Substitutions in a minibinder against Rz-like spanin

The target is Rz-like spanin, with this sequence: MRKHPMSEMERERPGDNSGGIKLDLSVNLPTILTMASMLVAAVLYVNNRFADLSNQNTQTDTRLTNVEKRQDSTDAAFTVLRAETVSQNSALRSDLRADMRDLKQSVDTLSSQMMRK

We start from a 94-residue minibinder: SKEIRLILEQILKNVKKILKTVAKHTKFNKKILKKPEALVKASGGPPPPIAIEIAAPATNALKSLDEEDKGLKVAEKITEAMIKAVKAAEAAAS

Predicted starting complex, target first:
Amino acid sequence: MRKHPMSEMERERPGDNSGGIKLDLSVNLPTILTMASMLVAAVLYVNNRFADLSNQNTQTDTRLTNVEKRQDSTDAAFTVLRAETVSQNSALRSDLRADMRDLKQSVDTLSSQMMRK
Amino acid sequence: SKEIRLILEQILKNVKKILKTVAKHTKFNKKILKKPEALVKASGGPPPPIAIEIAAPATNALKSLDEEDKGLKVAEKITEAMIKAVKAAEAAAS
């Protein structure tokens, strides 16, 4: 009933590994590396969707400006709604930019830490 | 290791923060869709061009926000599983 001698190797063992129950190394480390790769892929997907969202917001702002020039006599309620939409798109862009920068930095730190051993 | 677990917990915190931001803007864009609909219904006429120009971007934003929500929920689940695995490895090593 021995404890697996994997802790120091992240634990590397002379038995090399897959053998016995060196499950610390073979179960935890490869599984964690696989999950890290999937996490990085998910973060990249989210970042690409953020870029698409930011582009859509910019195109929306341009279209609203053009509509404004042609519809200046439009109902005051719609004019207020347009101003709220423009303000919220700017806030969305700012909020997501800050949040994505923080997430990317944390993922980069994880990648660096995992490469050290 | 403890260093990796702390980094993963920060990643989870950041993912949850972004999910809250996505939910906030989803709620706003749903409200933007409701206002033009209510104004057109009350008038009884065809929708004015500015109502269409407001609704289209809100619909596009909702589609993109839904894709962000789905991707971030996957990242959340993966990060939670990694934290659980690292905690189990730490307990076994002690």

Every structure and outcome here comes from a computer prediction, not from an experiment.

1. With E67->D in place, the binder is predicted to bind about as well as the reference, our name for the best design so far, here the starting one. Binder E67, on the second helix, forms a salt bridge with target R49. Aspartate keeps the charge on a shorter side chain, but its placement is uncertain, so we cannot say whether the bridge survives. We keep E67.

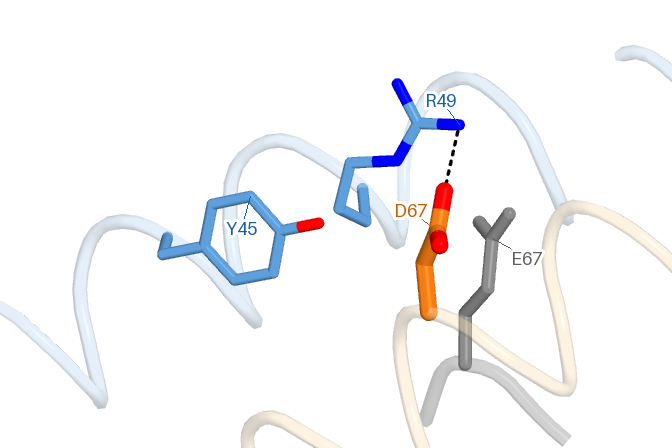
E67->D near target Y45 and R49, with the old side chain in gray, the new one in orange and target residues in blue. Only one of the repeated predictions is pictured each time, with dashes for its possible hydrogen bonds; the description keeps to bonds found in a majority of the models.

2. Put simply, E67->H is expected to leave the binder sticking much as before. Histidine, also not reliably placed, lacks the negative charge that pairs with target R49. This suggests that the salt bridge contributes little, and the reference stands.

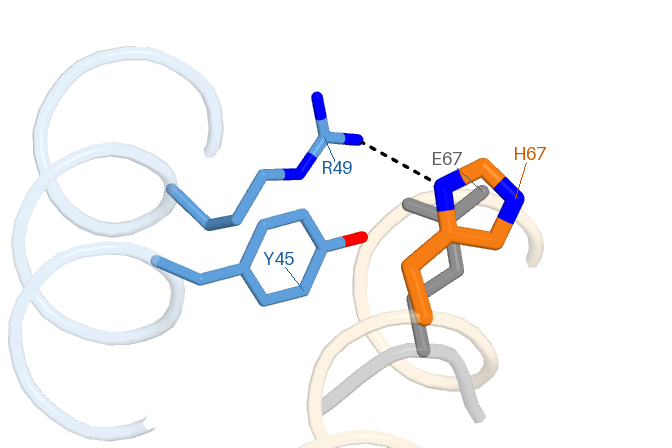
E67->H beside target Y45 and R49.

3. In simulations of the complex, the N14->H variant is predicted to bind about as favorably as the reference. On the binder's first helix, N14 hydrogen-bonds to target S106 and the backbone of D102, and touches L103. Histidine gives up both bonds and rests against target D102 and L103, while binder I11 gains target L103 and binder I54 gains target F78. The added packing may offset the lost bonds. N14 stays.

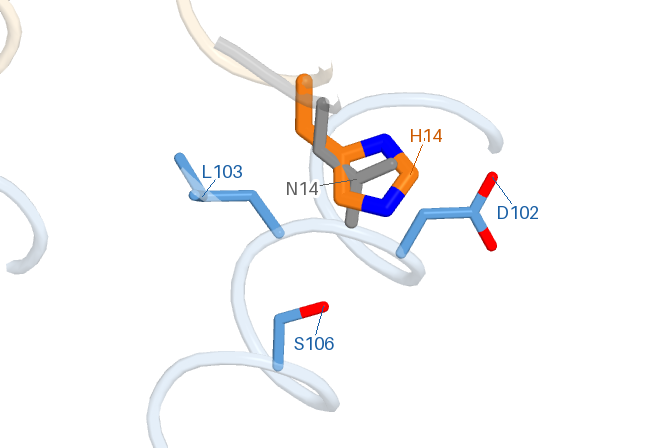
N14->H among target D102, L103 and S106.

4. With L8->S in place, predicted binding is about the same. Binder L8, on the first helix, lies against target L110, which the small, polar serine only grazes. Binder I7 and I11 also cover that leucine, which may be why the loss is tolerated. The reference is unchanged.

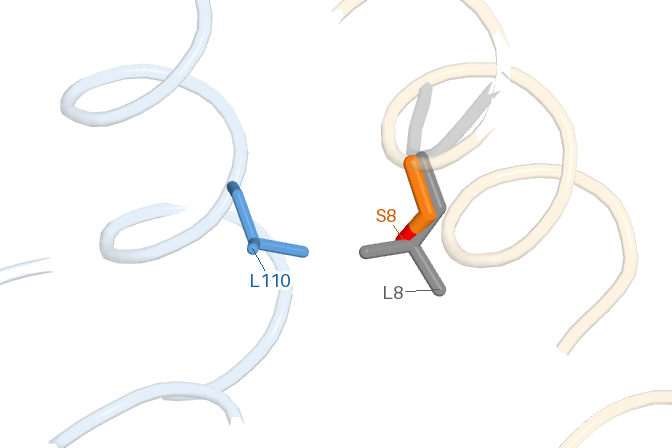
L8->S opposite target L110.

5. Put simply, P36->N makes the modelled binder stick more tightly. Both residues touch target L81 from the binder's first helix, but with asparagine, binder V40 reaches target F78, while binder I78 loses target M35. Proline lacks the backbone NH that a helix uses for hydrogen bonding, so replacing it may let this stretch settle against the target's aromatic ring. This variant becomes the reference.

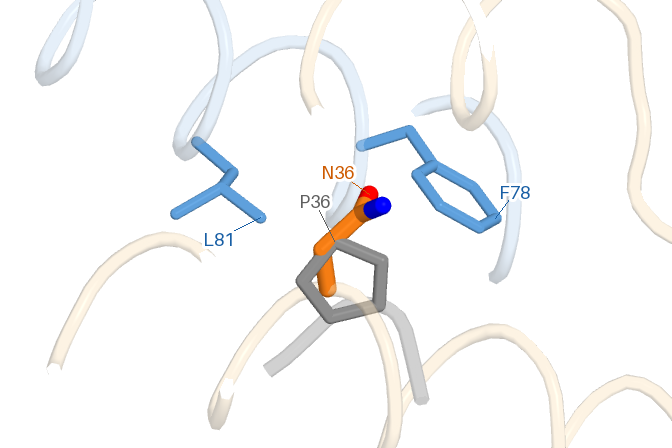
P36->N next to target F78 and L81.

6. In the modelled complex, the Q10->E variant binds about as favorably as the reference. Either residue, on the binder's first helix, only brushes target S106. Binder K17 gains a salt bridge to target D102, but with no evident benefit, perhaps because water competes for such charges. We keep Q10.

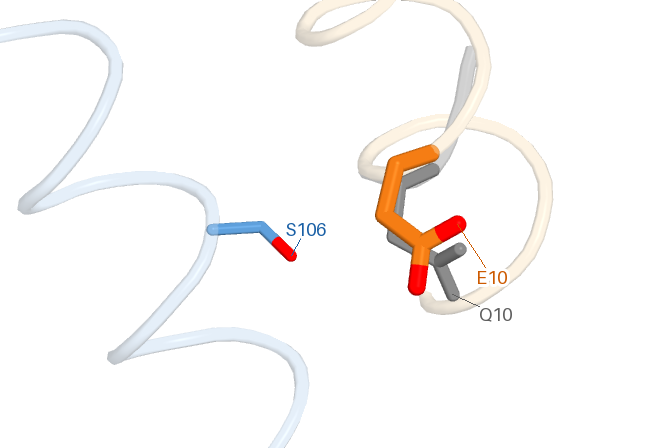
Q10->E near target S106.

7. With T21->W in place, the binder is predicted to bind worse. Binder T21, midway along the first helix, sits against target L96 and hydrogen-bonds to target D99. Tryptophan removes the hydroxyl and is plausibly too bulky here, although its position is too uncertain for us to point to a clash. T21 stays.

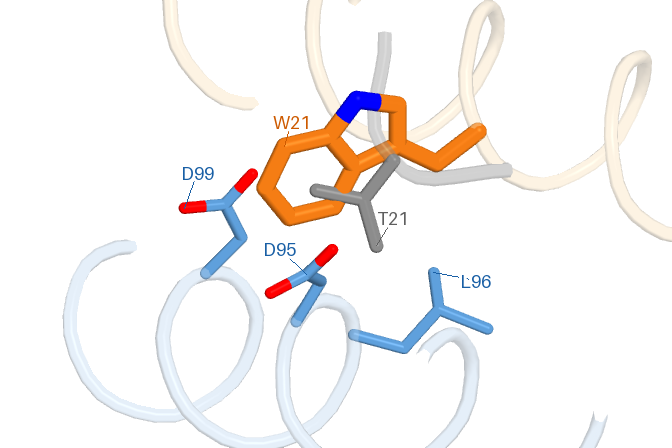
T21->W with target D95, L96 and D99.

8. Put simply, I50->Q leaves the predicted grip much as it was. Near the start of the binder's second helix, I50 contacts target F78 and R82, and glutamine retains only F78. Its methylene groups may be enough to cover that part of the ring. The reference holds.

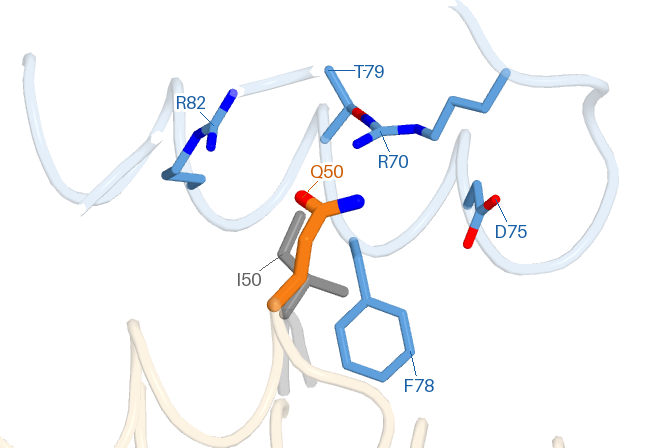
I50->Q with nearby target residues, including F78 and R82.

9. In simulations, the I32->M variant is computed to bind about as favorably as the reference. Binder I32, on the first helix, touches target T85, whereas the longer, flexible methionine reaches target L81 instead. It looks like an even trade of one packing contact for another, and we keep I32.

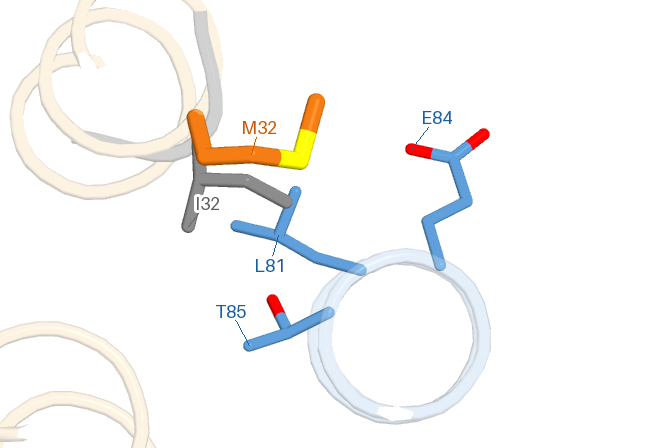
I32->M alongside target L81, E84 and T85.

10. With T79->L in place, the binder is expected to bind about the same. Binder T79, on the second helix, scarcely reaches target L39, and leucine finds no lasting partner. Elsewhere, binder K17 gains a salt bridge to target D102 and binder V15 loses target L103. The extra hydrophobic surface seems to go unused, and T79 remains.

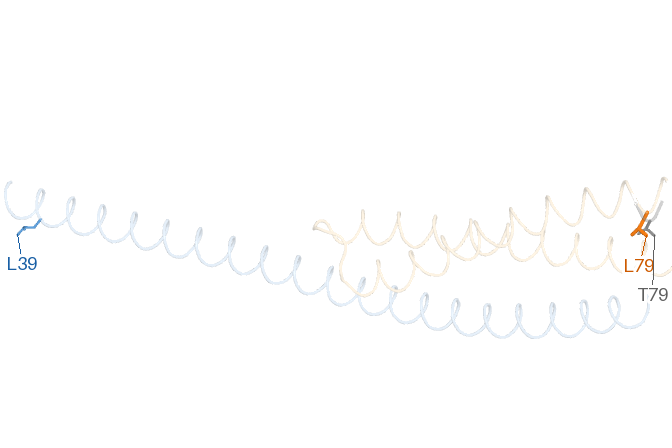
T79->L near target L39.

11. Put simply, A89->S leaves the modelled binder sticking about as tightly as before. Binder A89, late in the second helix, has no consistent target contact in this reference, and serine just skims target V27. A hydroxyl at the edge of the interface appears to matter little, so the reference stands.

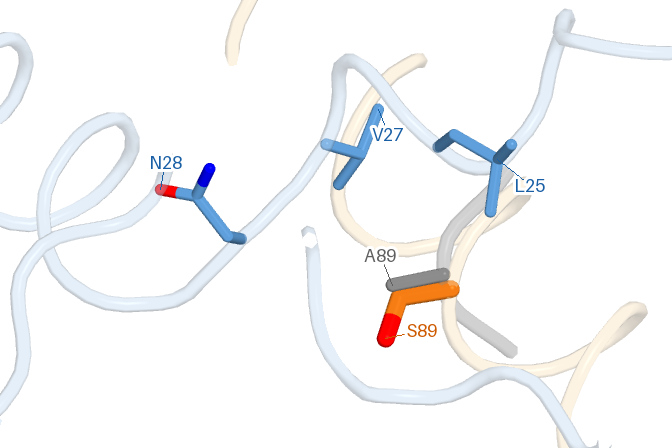
A89->S by target L25, V27 and N28.

12. In simulations of the complex, the A51->E variant is predicted to bind less favorably than the reference. Binder A51, on the second helix, fits against target F78, which glutamate hardly touches. Binder N14 also loses its backbone hydrogen bond and packing with target D102, and binder I32 loses target T85. A long, charged side chain probably suits this nonpolar spot poorly and may shift the wider interface. We keep A51.

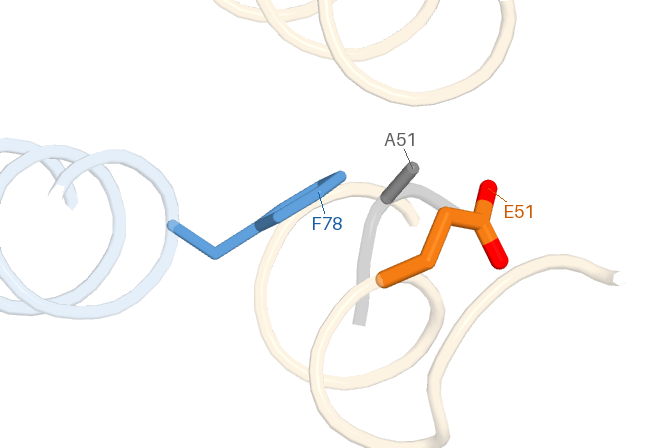
A51->E facing target F78.

13. With N36->V in place, predicted binding is worse. Binder N36 rests on target L81, but valine makes only glancing contact. Binder V40 loses target F78 and binder I50 loses target R82, although binder E67 gains a hydrogen bond to target Y45 and binder I78 regains target M35. Of proline, valine and asparagine, only the last brings V40 onto the ring, so local helix geometry may count for more than hydrophobicity. N36 stays.

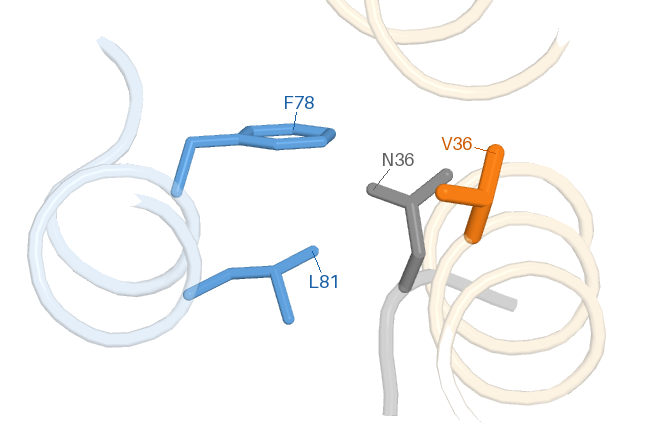
N36->V next to target F78 and L81.

14. Put simply, M82->L is predicted to make little difference to how tightly the binder sticks. From the second helix, binder M82 lies across target M35, A36 and L39. Leucine holds none of these steadily, while binder F28 picks up target E84. The contacts do not readily explain why so much lost packing is tolerated. We keep M82.

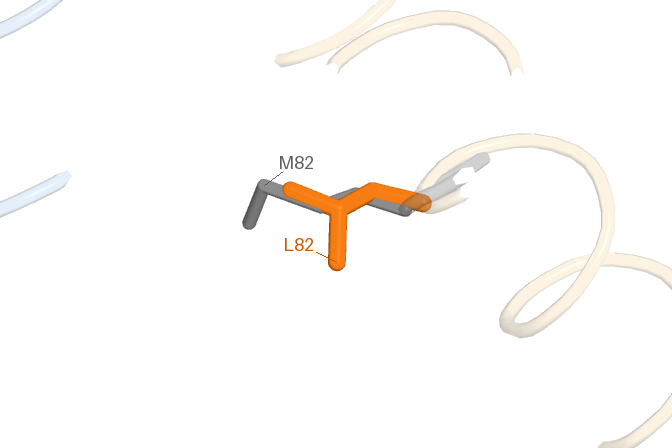
M82->L, with the old binder laid onto the new pose and no target residue close enough to draw.

15. In simulations, the F28->N variant is predicted to bind more favorably than the reference. Binder F28, on the first helix, leans on target Q88. Asparagine keeps that contact and adds a hydrogen bond to it, and binder I32 now reaches the same glutamine. An amide can both donate and accept hydrogen bonds, which likely suits this polar partner better than a phenyl ring does. The reference now carries P36->N/F28->N.

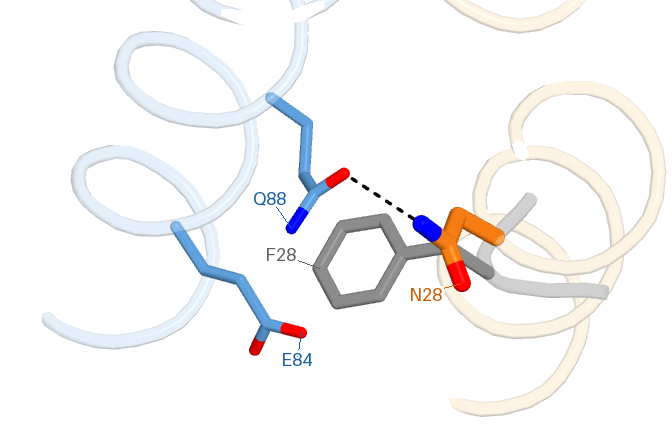
F28->N beside target E84 and Q88.

16. With L39->Y in place, the binder is computed to bind about the same. Late in the binder's first helix, leucine and tyrosine both cover target A77, F78 and L81. Binder H25 gains a hydrogen bond to target Q88 and contact with target D95, and binder I32 gains target L81, without a clear payoff. Leucine may already cover this patch adequately, and it stays.

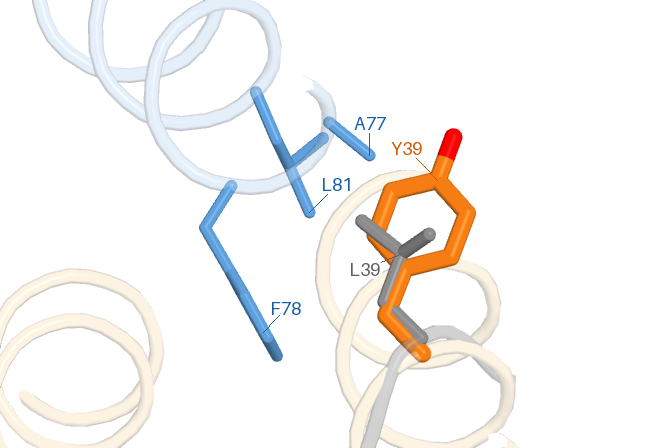
L39->Y with target A77, F78 and L81, the old binder laid onto the new pose.

17. Put simply, I18->F is predicted to make the binder stick more tightly. Binder I18, on the first helix, contacts target D99, M100 and L103. Phenylalanine keeps these and extends to target V46 and L96. Binder H25, E67 and E68 also gain packing with target D95, R49 and V46, respectively. The ring seems to fill a largely hydrophobic space between two helical stretches of the target. We carry F18 into the reference.

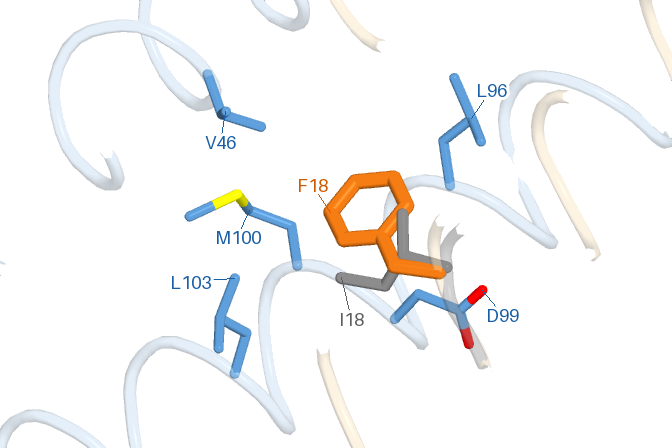
I18->F among target V46, L96, D99, M100 and L103, the old binder laid onto the new pose.

18. In the simulated complex, the E68->M variant is predicted to bind less favorably than the reference. Binder E68, on the second helix, lies along target V46, R49 and F50 and hydrogen-bonds to the backbone of F50. Methionine keeps target R49 and F50 and trades V46 for L96, but loses the hydrogen bond. That polar anchor may be what it cannot replace, and we keep E68.

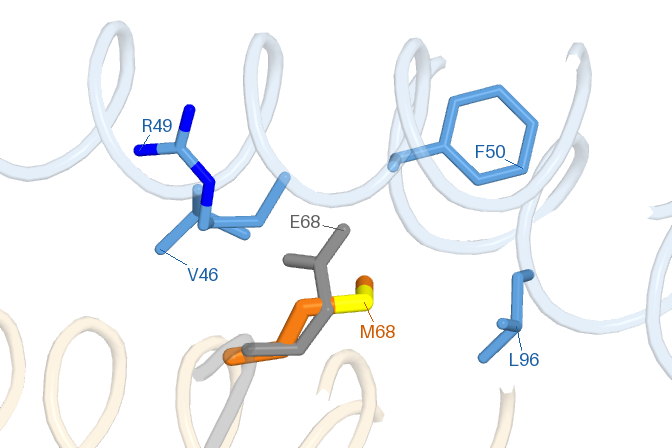
E68->M amid target V46, R49, F50 and L96.

19. With M82->E in place, predicted binding is about the same. Glutamate retains the methionine's contacts with target M35 and A36, loses target L39 and adds a hydrogen bond to the backbone of A36. Since leucine is tolerated too, without steady contacts, this binder position probably contributes little. The reference is unchanged.

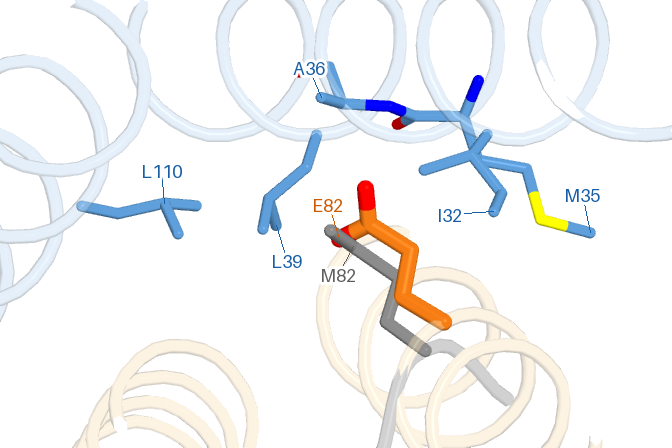
M82->E with target I32, M35, A36, L39 and L110.

The best design overall carries P36->N/F28->N/I18->F. It is predicted to bind far better than the start, through a confidently modelled interface, and its sequence is: SKEIRLILEQILKNVKKFLKTVAKHTKNNKKILKKNEALVKASGGPPPPIAIEIAAPATNALKSLDEEDKGLKVAEKITEAMIKAVKAAEAAAS

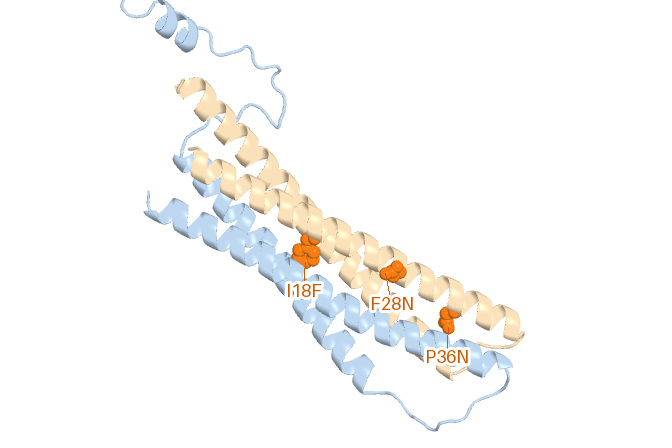
The whole final complex, with the target in pale blue, the binder in pale orange and the side chains that differ from the start as orange spheres.

So what does this target want? The predictions favor a binder whose two helices match the target's hydrophobic and polar patches in turn. At binder position 18, they favor an aromatic ring reaching target V46, L96, M100 and L103. At 28, they favor a small amide that hydrogen-bonds to target Q88. At 36, they prefer asparagine, which sits on target L81 while binder V40 meets target F78. They also support keeping binder A51 small against target F78, along with the hydrogen bonds from binder T21 to target D99 and from binder E68 to the backbone of target F50.

In the binder, the predictions argue against proline or valine at 36, phenylalanine at 28, tryptophan at 21, glutamate at 51 and methionine at 68. Positions 8, 10, 14, 32, 39, 50, 67, 79, 82 and 89 tolerate the single substitutions tried, even where contacts come and go. On these predictions, bulk belongs where there is hydrophobic space to fill, and polar groups where they have a partner.